# Side-chain replacements in a minibinder against RWD domain-containing protein 4

The starting design was a helical minibinder of 92 residues, modelled with its first helix lying against the RWD domain of human RWD domain-containing protein 4.

Target: MELEALRSIYEGDESFRELSPVSFQYRIGENGDPKAFLIEISWTETYPQTPPILSMNAFFNNTISSAVKQSILAKLQEAVEANLGTAMTYTLFEYAKDNKEQF

Starting binder: NKNLNSPAAAKARAKRIRRLKSQFQKLLEKYAKEALKGSPAAKEMQPRLAGLRLQIRDELLAAGKPERARRFLRENPTGEEGMQEFVRRAAQ

Folding the sequences together gives this model.
């Protein structure tokens, strides 16, 4: 259900990439922006009752310091905790987009 | 209305379509939960689902994407049979 929803929501959105049926990536920031970064969200077997895996390990992010990556991920993890039990992938990507200036 | 086709207007429309689709999917999931319980609240959701469906169609048409609009309507029926099929799938 959530997979089909994400495919419909992000149809034609070049910032979104489905890596697998359980793993998704979104570019936060405009194409070519030196401050742009990728967020990867992967579902666990018990998602959304348990947290998804959040990652910034993509090579695209290699110029971002570990401290900044950890700050971004910590804030995203707070949003995860607030949304446990419900489909949250769209919500997490939008949260990151809406708060990119705070990172 | 030439400014309605600007790159900024196209971006705003794309964002609105994504938001509407998310709203439709969330309401559809709530509808299925209430329908599986036999709740009368499910009947009250059908007009809202039908309205969102047509809003999404209209935004896709305005974006110059009639093929996507037709596919969305085909894949997301909100008549009685379409809603019953969705509930059957959600029960699995």
């Amino acid at each position: 259900m959530e997979l089909e929803a994400l495919r419909s929501i992000y149809e034609g959105d070049e910032s979104f990439r489905e890596l697998s049926p359980v793993s998704f990536q979104y570019r936060i920031g405009e194409n070519g922006d030196p401050k742009a970064f990728l967020i990867e969200i992967s579902w666990t077997e018990t998602y959304p009752q348990t947290p998804p895996i959040l990652s910034m390990n993509a090579f695209f992010n290699n110029t971002i310091s570990s401290a900044v990556k950890q700050s971004i991920l910590a804030k995203l993890q707070e949003a995860v905790e607030a949304n446990l039990g419900t489909a949250m992938t769209y919500t997490l990507f939008e949260y990151a987009k809406d708060n990119k200036e705070q990172f | 209305n030439k400014n309605l086709n600007s790159p900024a207007a196209a971006k705003a429309r794309a964002k609105r379509i994504r938001r509407l689709k998310s709203q439709f999917q969330k309401l559809l999931e709530k509808y299925a939960k209430e329908a599986l319980k036999g709740s009368p609240a499910a009947k009250e959701m059908q007009p809202r689902l039908a309205g969102l469906r047509l809003q999404i169609r209209d935004e896709l048409l305005a974006a110059g994407k009639p093929e996507r609009a037709r596919r969305f309507l085909r894949e997301n029926p909100t008549g009685e049979e379409g809603m019953q099929e969705f509930v059957r799938r959600a029960a699995q």

Along binder helix 1, Arg18, Lys21 and Gln25 covered a helical patch formed by target Ala5, Ser8, Ile9 and Tyr10, while Ser22 met target Tyr90. Binder Glu29 and Phe86 rested on target Met1, and the binder's lysines and arginines formed salt bridges with target Glu11, Asp13 and Glu30.

All structures and binding effects here were computed, so they are presumably sensible estimates but not measurements. Each mutant was made from, and compared with, the best design so far, called the template. Residues belong to the binder unless assigned to the target.

## K11Y+R68T

Lys11 in helix 1 and Arg68 in helix 3 formed salt bridges with target Glu30 and Glu11, respectively. After K11Y+R68T, the binder showed a predicted loss in affinity. It could not be placed reliably, perhaps because both charge pairs were gone.

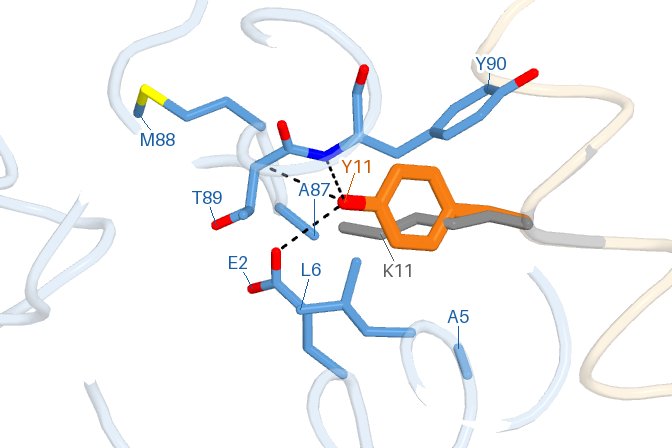
K11Y, with the old binder overlaid on the new pose, the old side chain gray, the new one orange and target residues, including Leu6 and Tyr90, blue. The close-ups each come from a single predicted structure, whose polar contacts are dashed; only those that persist from model to model count as bonds in the text.

## K21T

Lys21 lay against target Ser8 and Ile9, hydrogen-bonded to that serine's backbone and paired with target Glu11. K21T was expected to lower affinity sharply. No dependable pose emerged; threonine probably lacked the reach and charge for these combined jobs.

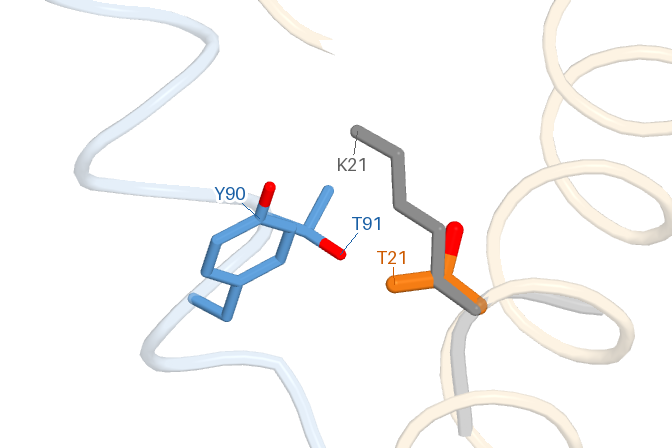
K21T near target Tyr90 and Thr91, with the old binder overlaid on the new pose.

## A32L+L36R

Ala32 and Leu36, further along helix 1, had no lasting target contacts. All told, the A32L+L36R mutant was predicted to bind far more weakly. Its placement was uncertain, and the original contacts offered no explanation.

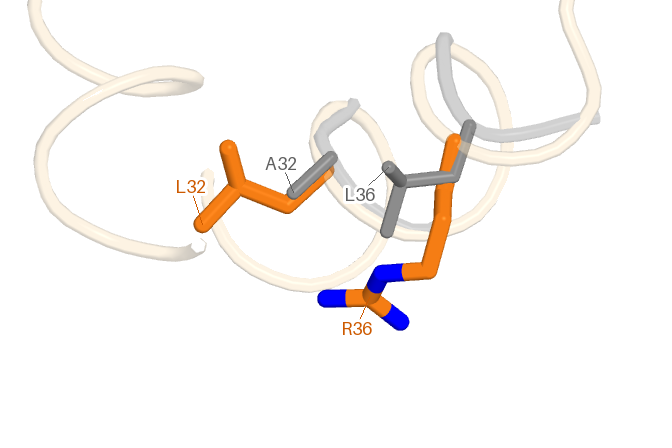
A32L+L36R in overlay, with no target residue close enough to draw.

## R19Q+Q25F

In helix 1, Arg19 grazed target Tyr90 and Gln25 touched target Ala5. With R19Q+Q25F, the binder showed a large gain in predicted affinity and became the template. Gln19 still grazed target Tyr90, Phe25 covered target Ala5, Ser8 and Ile9, and Lys21 added a hydrogen bond to target Ser8. The ring plausibly buried more nonpolar surface, although neither replacement was tested alone.

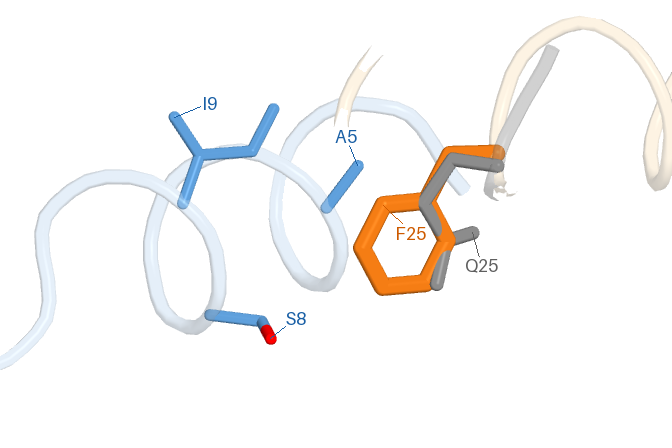
Q25F beside target Ala5, Ser8 and Ile9.

## R18F+R89S

Arg18 touched target Ile9 and Tyr10 and paired with target Asp13, while Arg89 in helix 4 paired with target Glu4. R18F+R89S was expected to reduce affinity greatly. The pose was unresolved; removing either salt bridge could have contributed.

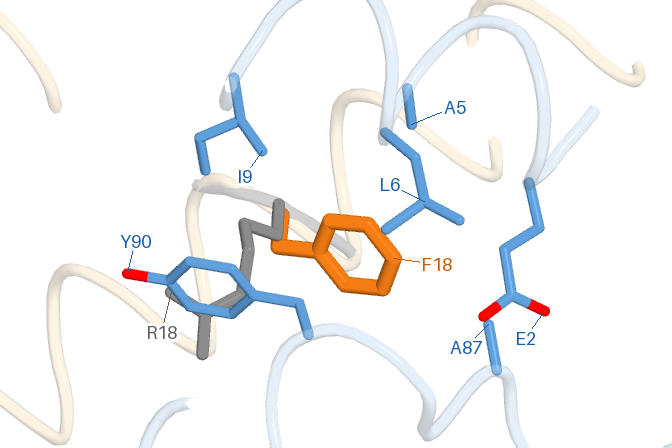
R18F in overlay, near target Leu6, Ile9 and Tyr90.

## F25Y+R71Y

Phe25 covered target Ala5, Ser8 and Ile9, and Arg71 in helix 3 paired with target Glu11. Overall, this mutant was predicted to bind about as well as the template, which was kept. Tyr25 preserved the packing and hydrogen-bonded to target Ser8, while Lys21 lost a bond to that serine and Tyr71 disengaged. Either ring apparently suited position 25.

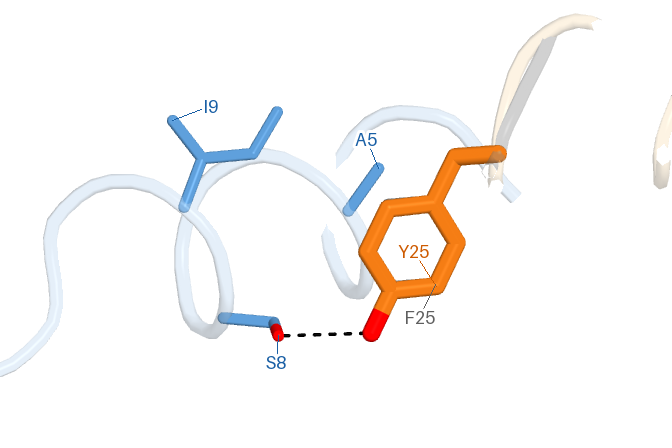
F25Y beside target Ala5, Ser8 and Ile9.

## E67A

Glu67 in helix 3 had no consistent target partner. After E67A, computed affinity stayed level, and the template remained. Alanine found no partner either, suggesting little interface role for this position.

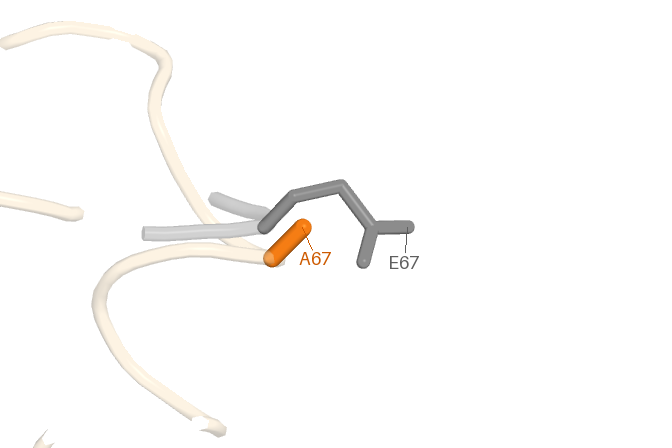
E67A, with no target residue within drawing distance.

## R68K

In the template, Arg68 leaned on target Glu11 and hydrogen-bonded to its backbone. R68K was expected to lower affinity, though with some doubt. Lysine kept the packing without that bond, a possible cost despite a new bond from Lys33 to the backbone of target Gly85.

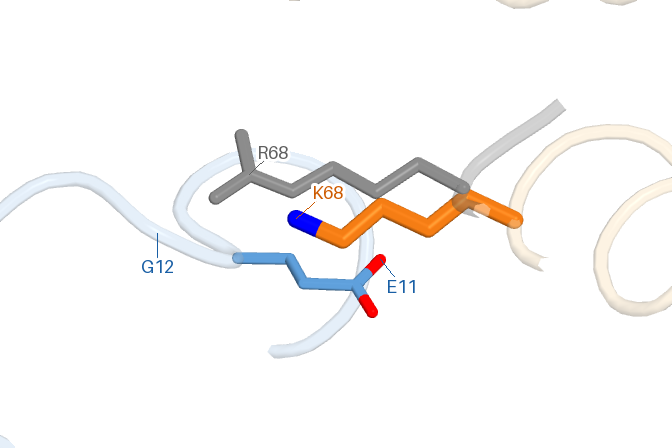
R68K beside target Glu11 and Gly12.

## G79A

Gly79 sat in a loop without stable target contact. The G79A mutant was predicted to bind much more weakly. Ala79 also stayed clear, and Leu28 gained contact with target Met1, but Lys11 and Arg18 lost their salt bridges to target Glu30 and Asp13. Glycine allows backbone angles that alanine disfavors, so loop strain may have shifted the binder.

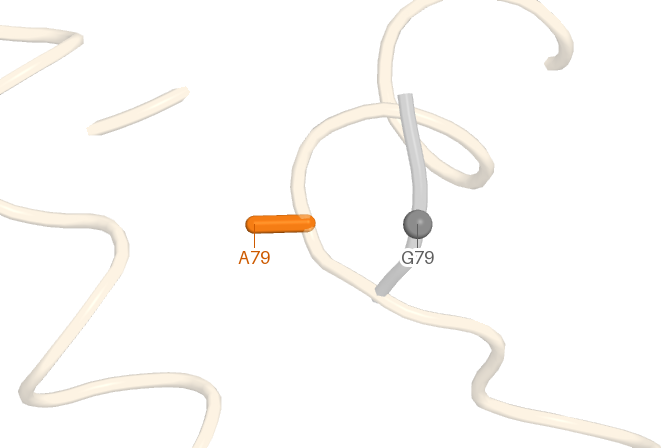
G79A in overlay, with no target residue near enough to show.

## R71H

Arg71 formed a salt bridge with target Glu11. After R71H, the binder showed predicted parity with the template and was not carried forward. Histidine only brushed that glutamate, so this bridge appeared dispensable.

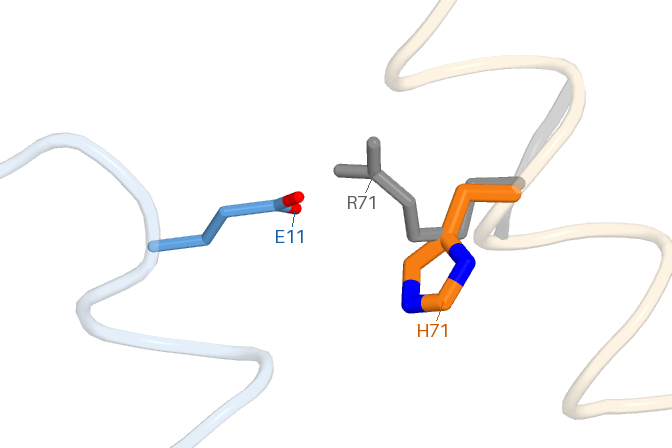
R71H beside target Glu11.

## E29L

Glu29 in helix 1 had no persistent contact in this template. E29L was expected to weaken binding. Leucine reached target Met1, an added contact that did not explain the loss.

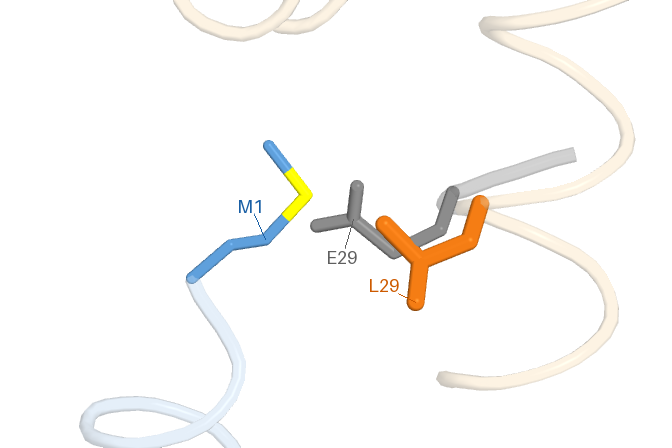
E29L beside target Met1.

## R18K

Arg18 lay on target Ile9 and Tyr10 and paired with target Asp13, close to the like charge of target Lys97. All told, the R18K mutant was predicted to bind more strongly, and it became the template. Lysine kept these neighbors and also packed against target Asp13. Its smaller charged tip may have fitted better while preserving the salt bridge.

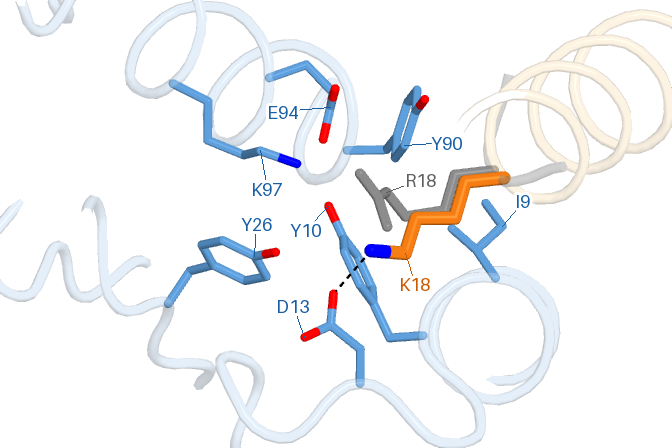
R18K among target Ile9, Tyr10, Asp13 and Lys97.

## K2N

Lys2, in the N-terminal loop, made no regular target contact. After K2N, modelled affinity was about the same, and the template stood. Asn2 likewise stayed off the target, and a salt bridge gained between Arg68 and target Glu11 brought no evident benefit.

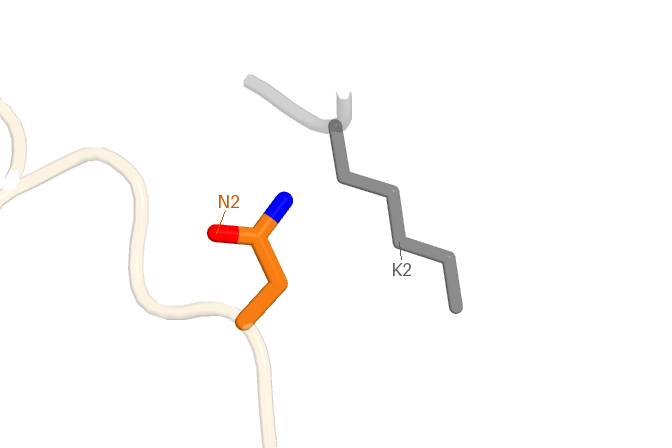
K2N in overlay, with no target residue in drawing range.

## R68F

Arg68 rested against target Glu11. R68F was expected to leave affinity intact and was not adopted. Phenylalanine kept that contact, while Lys18 gained packing with target Tyr90 and Arg71 with target Glu11. Positive charge thus seemed optional at position 68.

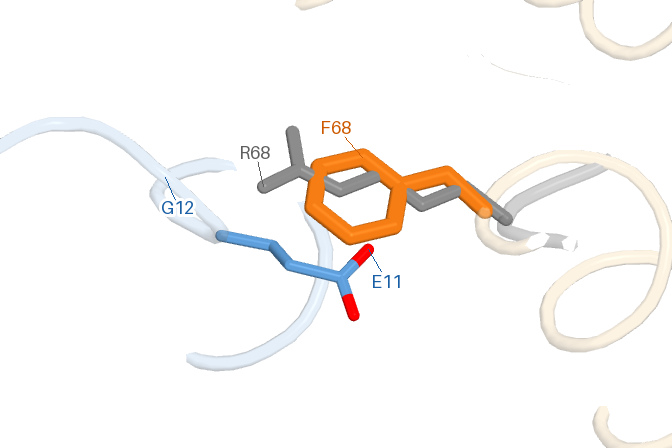
R68F beside target Glu11 and Gly12.

## E29M

Glu29 now just skimmed target Met1. On balance, the E29M mutant was predicted to bind no differently, so glutamate stayed. Methionine touched target Met1, Glu2 and Ala87, showing that wider contact need not improve a prediction.

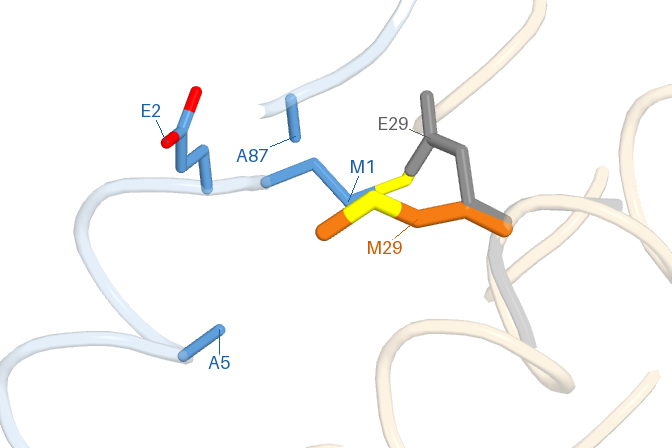
E29M among target Met1, Glu2, Ala5 and Ala87.

## S22I

Ser22, midway along helix 1, touched target Tyr90. After S22I, the binder showed a predicted gain in affinity and became the template. Isoleucine spanned target Ile9, Tyr90 and Glu94, probably filling space between the target's helices with nonpolar bulk. Lys26 and Glu29 gained contacts with target Tyr90 and Thr86, respectively, while Lys18 traded packing against target Asp13 for a hydrogen bond to target Tyr26.

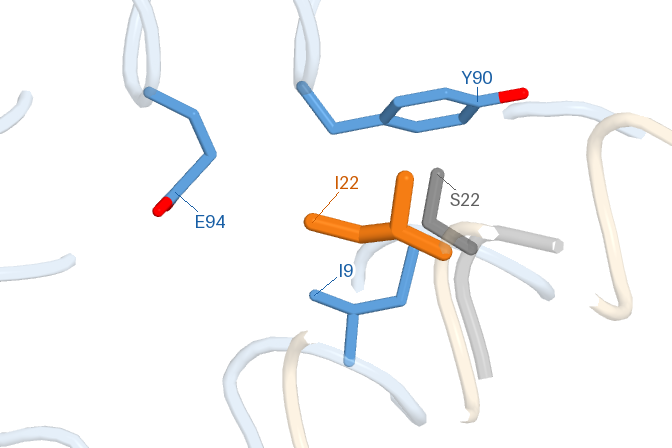
S22I among target Ile9, Tyr90 and Glu94.

## E29V

Glu29 now lay against target Thr86 and Ala87 and hydrogen-bonded to the latter's backbone. E29V was expected to lower affinity. Valine held no lasting contact, and Arg68 lost its bridge to target Glu11. Lys18 let go of target Tyr10 and Tyr26 while regaining packing with target Asp13. Since leucine also fared worse and methionine was tolerated, position 29 may have needed a long, flexible side chain.

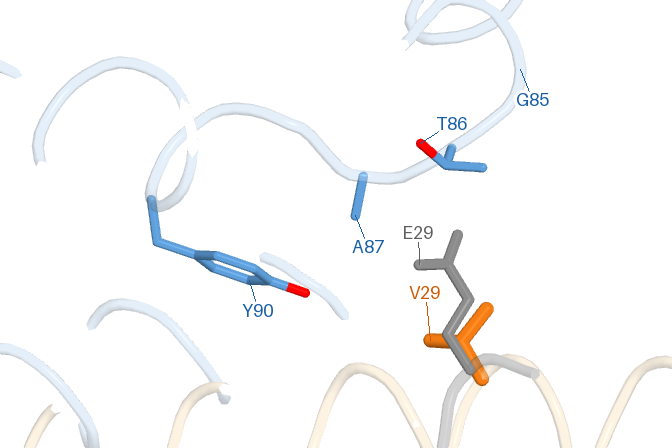
E29V near target Gly85, Thr86, Ala87 and Tyr90.

## The resulting design and the target's preferences

The best design carried R18K+R19Q+S22I+Q25F. Its interface was modelled with confidence, and it was predicted to bind far more strongly than the start.

Final binder: NKNLNSPAAAKARAKRIKQLKIQFFKLLEKYAKEALKGSPAAKEMQPRLAGLRLQIRDELLAAGKPERARRFLRENPTGEEGMQEFVRRAAQ

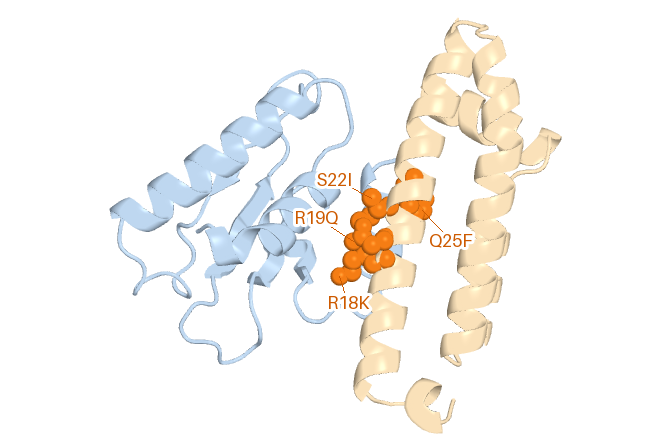
The final complex, with the target pale blue, the binder pale orange and side chains that differ from the start as orange spheres.

The predictions favored an interface carried by helix 1, with an aromatic ring at position 25 over target Ala5, Ser8 and Ile9, and isoleucine at 22 joining target Ile9 and Tyr90. The ring was introduced together with Gln19, which finally hydrogen-bonded to target Glu94, so their shares remained unresolved. Beside this nonpolar center, lysines were preferred at 18 and 21, combining packing with salt bridges to target Asp13 and Glu11. Glutamate or methionine suited position 29, whereas 68 and 71 could each give up their charge.

The predictions argued against threonine at 21, leucine or valine at 29, and removing the charges at 11 and 68, or at 18 and 89, together. They also favored keeping Gly79 and the Ala32 and Leu36 pair, even though none of these steadily touched the target.